# An antibody Fv against the delta subunit of 2-oxoglutarate ferredoxin oxidoreductase

Target sequence, from the bacterial delta subunit: MEPKVIIDEERCKSCGLCVSVCPKHVLRISDRINLKGYHPVELFDNEGCISCGFCYIICPDRAIVEVRRPEKAQV

Starting heavy and light variable domains: VH: QVQLVQSGAEVKKPGASVKVSCKAFGYTFTDDWMHWVRQAPGQGLEWVGWIDPYNGDTNYAQKFQGRVTMTRDTSISTAYMELSRLRSDDTAVYYCARTEEVGEYNLAMVYWGQGTMVTVSS VL: DIQMTQSPSSVSASVGDRVTIACRASQSVSDYLNWYQQRPGKAPQLLIYAADDLHSGVPSRFSGSGSGTDFTLTINSLQPEDFATYYCQQYLPSYYTFGGGTKLEIK

Modelled complex:
């Protein structure tokens, strides 16, 4: 399944704001290290994500690049 | 059936504290944020803050920072709002309201408690 | 905190009229904007979410429009049961702010 949250890990500075605003607890700071020495955020539960976009809006470093919202089938 | 049942009316003096409870029925209490919203007599709705019952995280409106504390007890599916150093202009009905998903990706307060009247008078 | 300004604060209209209520945010809230109806003595009820999507069971005479900072709630063909106070509410990001409300009175 395609990720609902697209993360540019090299922009992330591990501030944790996106983790704290996630109403479904699907984000965490990873154990990986990016080129600038930070632990980037990761989406660890794609199925639990509701694509609300809070993480995209709060990120001060634009590390959350896109939040994908699947189109609802027409009735 | 989702239901939010709040504690009874309170009368307090200025300077005191009040703690209002909101017991949740009909859903998994830790799944959704719980909001507190107040309404002074004849006035509009004013958001106080939310608590995430899953982990206890809170976020408060700037106006209430330092005077409000929101907590929960997951063993009895109950959220609490405590407001300290009460003033007469804190007289209001205090509602709890559950955020839930509407449509595919939006959040709104669909279920509300019945309200708790808190009167602050000298 | 984002400030939400509603206008007018009250409006009088006749059954059958079209009524428009405005809501302005102090900074862009994208489409993170809900509308609620509150009848006297009752808790608020959701009408519209995501600026323009009707909540289940809401009559089609209600509609919402706008994005960013300027939003509108429209009631076409006003009915007697529409006598109520209407609130816009934003939730970006994770802060929730209500407008001051618009009281709709039937002439």
């Amino acid at each position: 399944m395609e990720p609902k949250v697209i993360i540019d890990e090299e922009r992330c500075k591990s501030c944790g704001l996106c983790v704290s605003v996630c109403p479904k607890h699907v984000l965490r700071i990873s154990d990986r290290i990016n080129l600038k020495g930070y632990h980037p955020v990761e989406l660890f539960d794609n199925e639990g994500c509701i694509s609300c976009g809070f993480c995209y809006i709060i990120c001060p470093d634009r590390a959350i690049v896109e939040v994908r919202r699947p189109e609802k089938a027409q009735v | 059936q989702v239901q939010l049942v709040q504690s009874g009316a309170e009368v307090k003096k200025p300077g005191a504290s009040v703690k209002v409870s909101c017991k949740a029925f009909g859903y998994t209490f830790t799944d959704d944020w719980m909001h507190w919203v107040r309404q002074a007599p004849g006035q509009g709705l004013e958001w106080v803050g939310w608590i995430d019952p899953y982990n206890g995280d809170t976020n408060y409106a700037q106006k209430f920072q330092g005077r409000v504390t929101m907590t929960r007890d997951t063993s009895i599916s109950t959220a609490y709002m405590e407001l300290s150093r009460l003033r007469s202009d804190d007289t209001a009905v205090y509602y709890c309201a559950r955020t839930e998903e509407v449509g595919e990706y939006n959040l709104a307060m669909v279920y509300w408690g019945q309200g708790t009247m808190v009167t602050v008078s000298s | 905190d984002i400030q939400m300004t509603q206008s007018p604060s009250s409006v009088s209209a006749s059954v059958g009229d079209r009524v428009t209520i405005a809501c302005r945010a102090s900074q862009s809230v994208s489409d993170y904007l809900n509308w609620y109806q509150q009848r006297p003595g009752k808790a608020p009820q959701l009408l519209i979410y995501a600026a323009d999507d009707l909540h289940s069971g809401v009559p089609s005479r209600f509609s919402g429009s706008g994005s960013g900072t300027d939003f509108t709630l429209t009631i076409n063909s006003l009915q007697p049961e529409d006598f109520a106070t209407y609130y816009c509410q934003q939730y970006l990001p994770s802060y929730y702010t209500f407008g001051g409300g618009t009281k709709l009175e039937i002439k």

Numbering runs sequentially along each chain. Binder residues are marked heavy or light, and all others belong to the target. Every structure and binding change here comes from computation, with nothing measured at the bench.

The site combines a hydrophobic patch (Val21, Pro23, Ile50, Phe54, Ile57 and Ile58) with polar Lys24, His25 and Arg69. At the start, heavy Trp33, heavy Leu107, light Tyr32 and light Tyr91 gather around Phe54. Heavy Asp32 forms a salt bridge with Lys24, and heavy Asp52 hydrogen-bonds to His25.

## The heavy chain around target Phe54

The heavy T99F/E101Q form is predicted to grip the target far more tightly. In CDR-H3, heavy Thr99 has no steady partner, whereas phenylalanine reaches Phe54. Heavy Gln101 stays against Ile50 but gives up the glutamate's salt bridge to Lys24, and the heavy Asp31 backbone loses its hydrogen bond to that lysine. Aromatic packing plausibly outweighs these losses, though the swaps are not tested separately. This variant becomes the reference, the design that new swaps are made in and compared with.

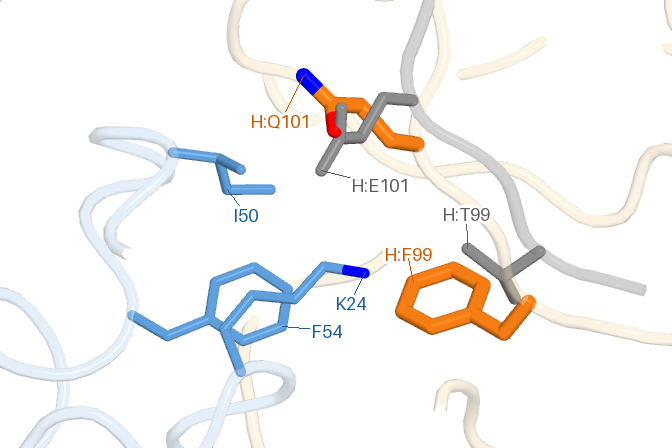
Heavy T99F/E101Q beside target Lys24, Ile50 and Phe54, with old side chains gray, new ones orange and target residues blue. In every panel, a dashed line is a polar contact in that particular model; the discussion ignores those that don't recur across predictions.

In mutant heavy W33L/F99P, predicted binding is greatly diminished. Heavy Trp33 in CDR-H1 normally covers Val21, Pro23 and Phe54, and heavy Phe99 also meets Phe54. The variant cannot be placed reliably, so its contacts are unknown. Removing both rings probably hollows out the interface, and proline may also distort CDR-H3.

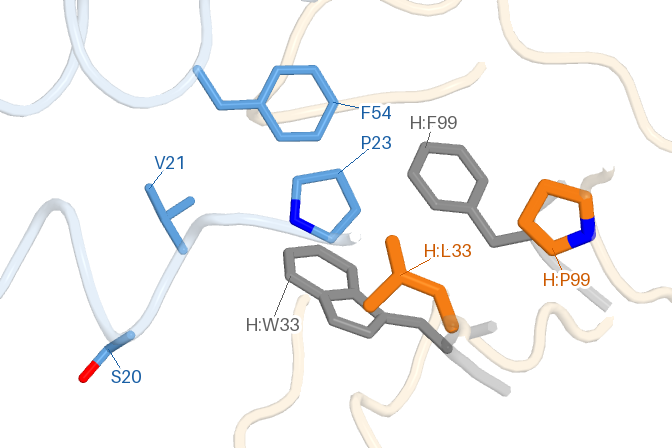
Heavy W33L/F99P with target Val21, Pro23 and Phe54.

## The flanks at target Arg69 and His25

When you put heavy Y105E into the reference, predicted affinity falls. This CDR-H3 tyrosine lies against Ser51 and Arg69 and hydrogen-bonds to the Pro70 backbone. Glutamate forms a salt bridge with Arg69 but loses the other two partners, while heavy Glu104 lets go of Lys72. The new charge pair apparently cannot repay the losses.

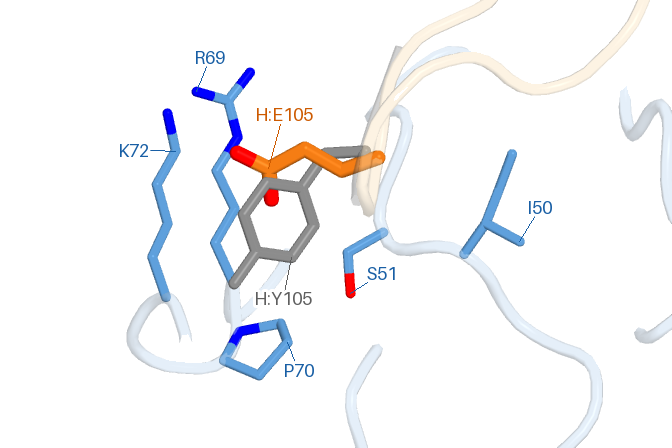
Heavy Y105E with target Ser51, Arg69, Pro70 and Lys72.

In a word, the prediction for heavy Y105R is worse. Arginine still rests against Ser51 and Arg69, but it loses the Pro70 hydrogen bond and brings positive charge close to Arg69. Either could contribute.

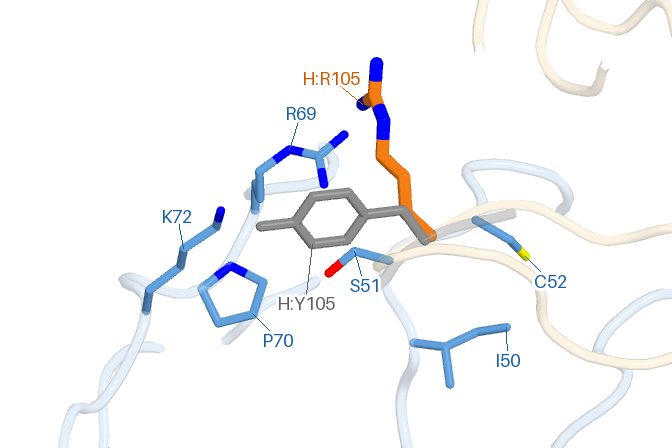
Heavy Y105R with target Ser51, Arg69 and Pro70.

For the heavy D52E variant, computed affinity declines. The CDR-H2 aspartate nestles against His25 and hydrogen-bonds to it, while glutamate finds no lasting contact. Heavy Glu104 also loses Lys72. Since the charge is unchanged, the extra methylene probably carries the carboxylate out of position.

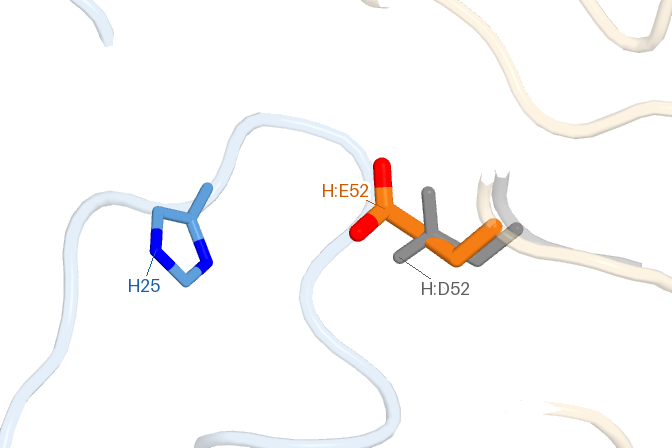
Heavy D52E beside target His25.

Carrying heavy Y54D/light Y32F, the binder forms a weaker modelled interaction than the reference. Heavy position 54, in CDR-H2, touches His25 with either side chain. In CDR-L1, light Phe32 keeps Phe54 and Ile57 but loses the tyrosine's packing and backbone hydrogen bond at Cys52. The missing hydroxyl is a reasonable suspect, although the paired swap prevents a firm assignment.

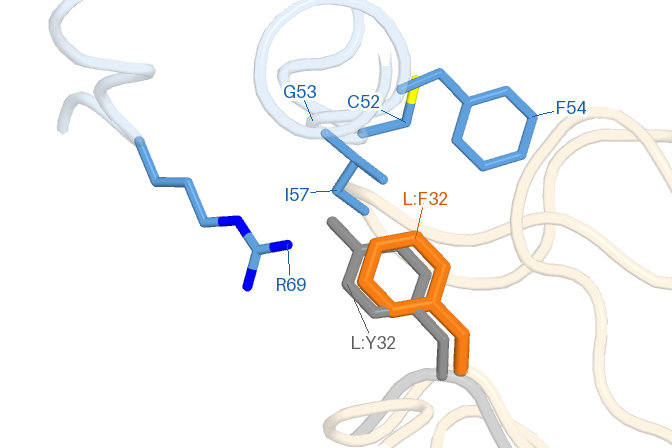
Light Y32F with target Cys52, Phe54 and Ile57.

The heavy D31I/D52H form is predicted to hold the target far less tightly. Heavy position 31, in CDR-H1, only grazes Pro23 and Lys24 before and after. Heavy His52 keeps the aspartate's His25 contacts and adds a hydrogen bond to the Pro23 backbone, while heavy Glu104 loses its salt bridge to Lys72. These contacts do not explain so large a drop.

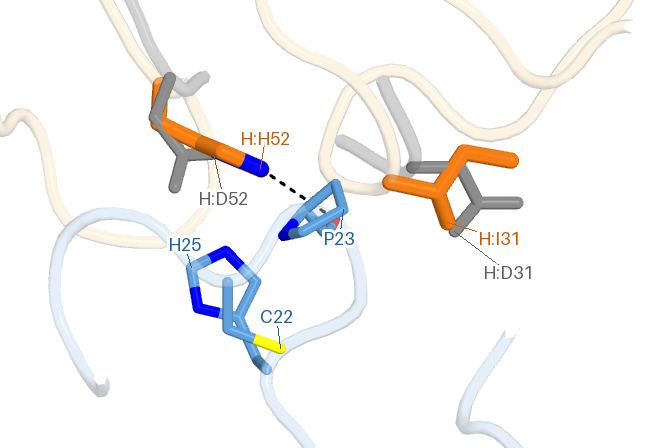
Heavy D31I/D52H with target Cys22, Pro23 and His25.

Mutant heavy Y54E/Y105R shows diminished computed binding. Heavy Glu54 stays against His25, as the tyrosine does. Heavy Arg105 again loses the Pro70 bond and sits near the like charge of Arg69, and heavy Glu104 parts from Lys72. The result resembles heavy Y105R alone, so it says little about the other swap.

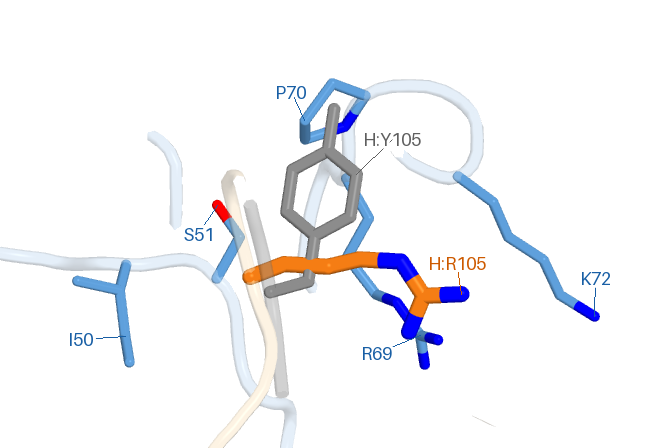
Heavy Y105R with target Arg69, Pro70 and Lys72.

When you put heavy D31G into the binder, predicted affinity holds, and the reference stays unchanged. Aspartate and glycine both merely brush Pro23 and Lys24. The salt bridge from heavy Glu104 to Lys72 disappears here too, which suggests that its loss alone does not account for the earlier declines.

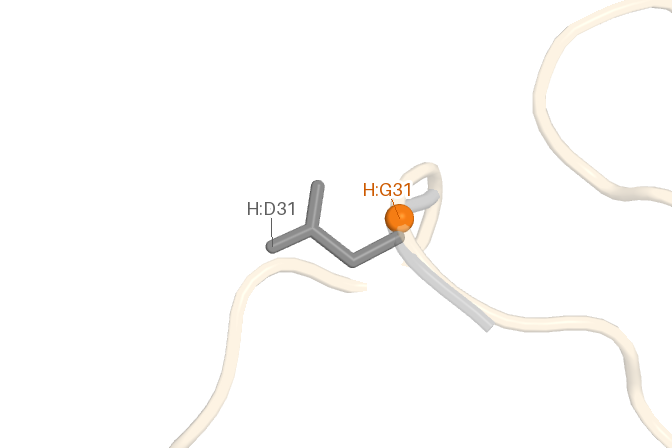
Heavy D31G, with no target residue near enough to draw.

The one-word prediction for heavy Y105D is worse. Aspartate keeps Ser51 and Arg69 and pairs with the arginine's charge, but the Pro70 bond goes, as does heavy Glu104's hold on Lys72. All three replacements lack the ring and its backbone hydrogen bond, a likelier common cause than charge.

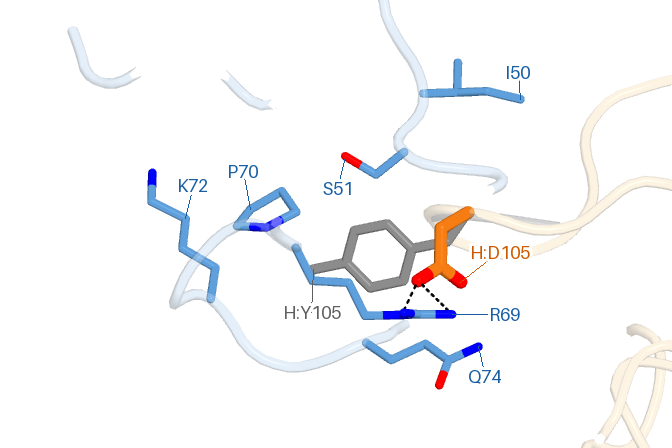
Heavy Y105D with target Ser51, Arg69, Pro70 and Lys72.

## The rim of the site

For the light S30Y variant, modelled affinity holds steady. The CDR-L1 serine has no stable contact, while tyrosine reaches Ile57. An added contact need not bring a gain, and the swap is not kept.

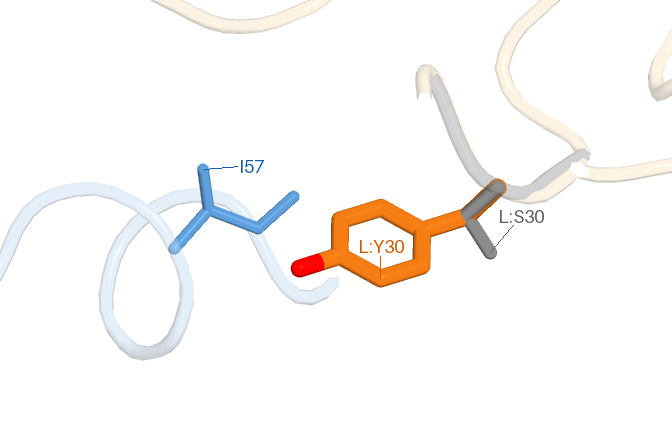
Light S30Y beside target Ile57.

Carrying heavy D57N, the binder forms a stronger predicted interaction and becomes the new reference. This CDR-H2 position only skims Ser20 as either aspartate or asparagine, so the contacts offer no explanation. One possibility is that a neutral amide costs less to shield partly from water.

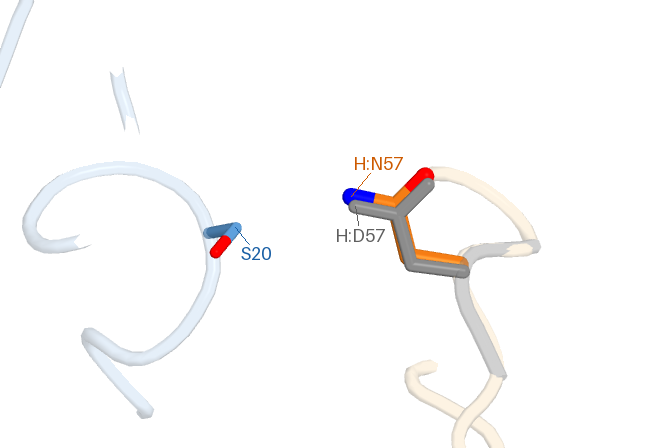
Heavy D57N beside target Ser20.

The heavy Y54V/Q101S form is expected to grip about as tightly as this new reference, and is not carried forward. Valine preserves the tyrosine's contact with His25, while serine trades glutamine's packing against Ile50 for a faint touch on Ile50 and Lys24. Neither larger side chain seems essential.

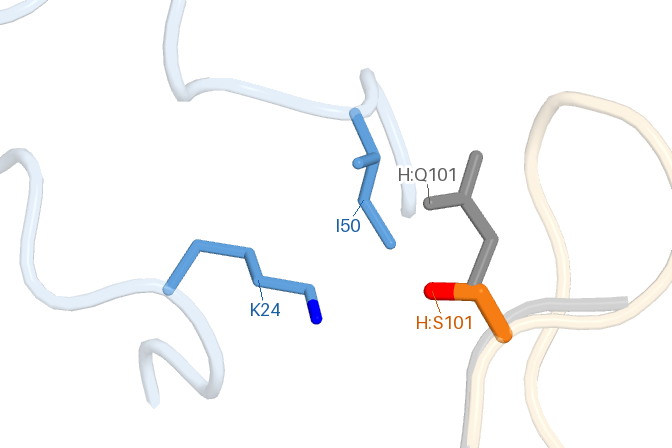
Heavy Q101S with target Lys24 and Ile50.

In mutant heavy Y54Q, predicted binding is preserved. Glutamine lies against His25 as tyrosine does and adds a hydrogen bond, which may simply replace one made with water. The reference keeps its tyrosine.

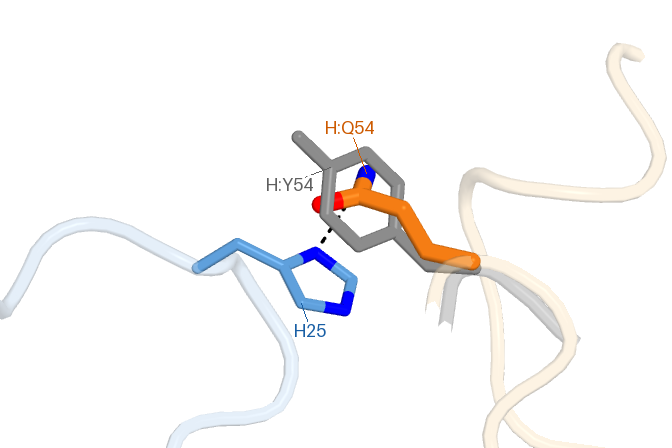
Heavy Y54Q beside target His25.

When you introduce heavy E104I, computed affinity holds. In the current reference this CDR-H3 glutamate only just reaches Ile50 and Lys72, and isoleucine grazes Ile50 alone. There seems little to lose here, and the swap is left behind.

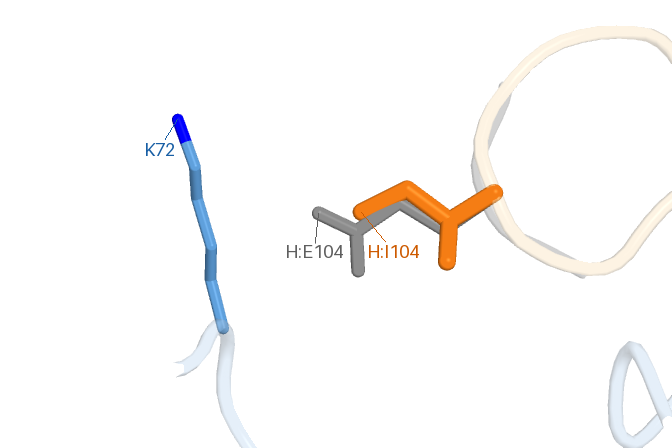
Heavy E104I beside target Lys72.

## Both chains on the hydrophobic patch

Summed up in a word, heavy W33Y is predicted to be worse. Tyrosine keeps Val21 and Pro23 and gains a hydrogen bond to the Ser20 backbone, but no longer meets Phe54. Tryptophan's broader ring system appears necessary to span the patch.

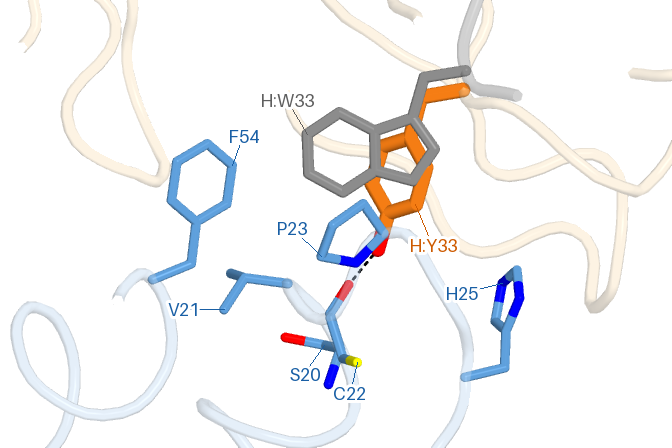
Heavy W33Y with target Ser20, Val21, Pro23 and Phe54.

For the heavy F99L variant, predicted affinity declines. Leucine loses phenylalanine's contact with Phe54. Heavy Trp33 also comes away from Phe54, and heavy Leu107 and light Tyr32 stop packing against Cys52. This single swap suggests that the ring both touches the target and braces its neighbours.

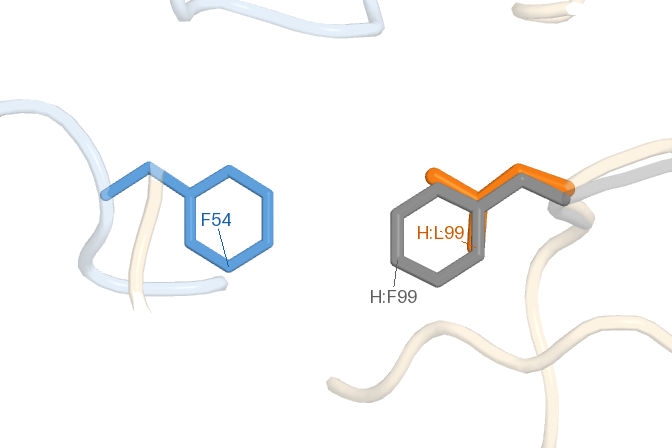
Heavy F99L beside target Phe54.

Carrying light L92G, the binder forms a stronger modelled interaction than the reference, and the swap is kept. The CDR-L3 leucine rests on Ile57, whereas glycine scarcely reaches Phe54. Neighbouring light Pro93 gains contact with Ile58, while light Tyr32 loses its packing against Cys52. Glycine's small size and backbone freedom may let the loop settle closer.

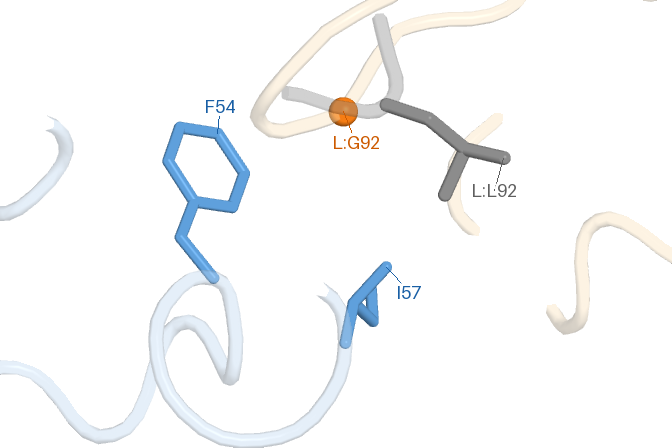
Light L92G with target Phe54 and Ile57.

## The whole interface

The best design overall combines heavy D57N/T99F/E101Q with light L92G and is predicted to bind far better than the start.

Its sequence: VH: QVQLVQSGAEVKKPGASVKVSCKAFGYTFTDDWMHWVRQAPGQGLEWVGWIDPYNGNTNYAQKFQGRVTMTRDTSISTAYMELSRLRSDDTAVYYCARFEQVGEYNLAMVYWGQGTMVTVSS VL: DIQMTQSPSSVSASVGDRVTIACRASQSVSDYLNWYQQRPGKAPQLLIYAADDLHSGVPSRFSGSGSGTDFTLTINSLQPEDFATYYCQQYGPSYYTFGGGTKLEIK

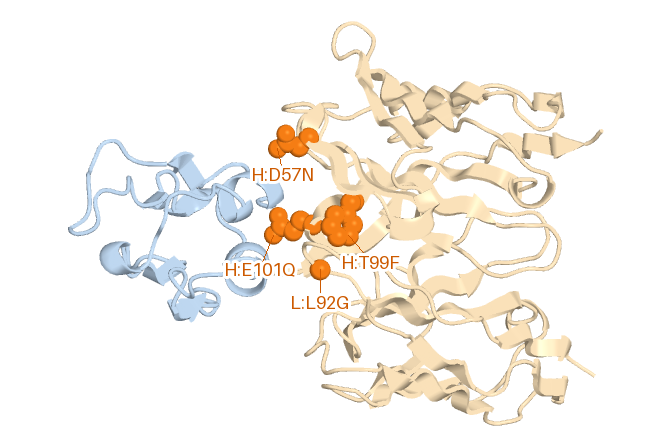
The final complex, with the target pale blue, the binder pale orange and side chains that differ from the start as orange spheres.

The predictions favor an aromatic enclosure for Phe54, with tryptophan at heavy 33 and phenylalanine at heavy 99, accompanied by heavy Leu107, light Tyr32 and light Tyr91. They prefer glycine to leucine at light 92, beside light Pro93 on the hydrophobic patch.

On the flanks, they favor a short aspartate at heavy 52 for His25, tyrosine at heavy 105 for Arg69 and Pro70, neutral asparagine at heavy 57, and probably the light Tyr32 hydroxyl for Cys52. Salt bridges from heavy Asp32 to Lys24 and light Asp31 to Arg69 appear in the final model but are untested by swaps.

Heavy positions 31, 54, 101 and 104 and light 30 tolerate at least some change. The predictions argue against shrinking the central aromatics, lengthening heavy Asp52, or exchanging heavy Tyr105 for a charge of either sign.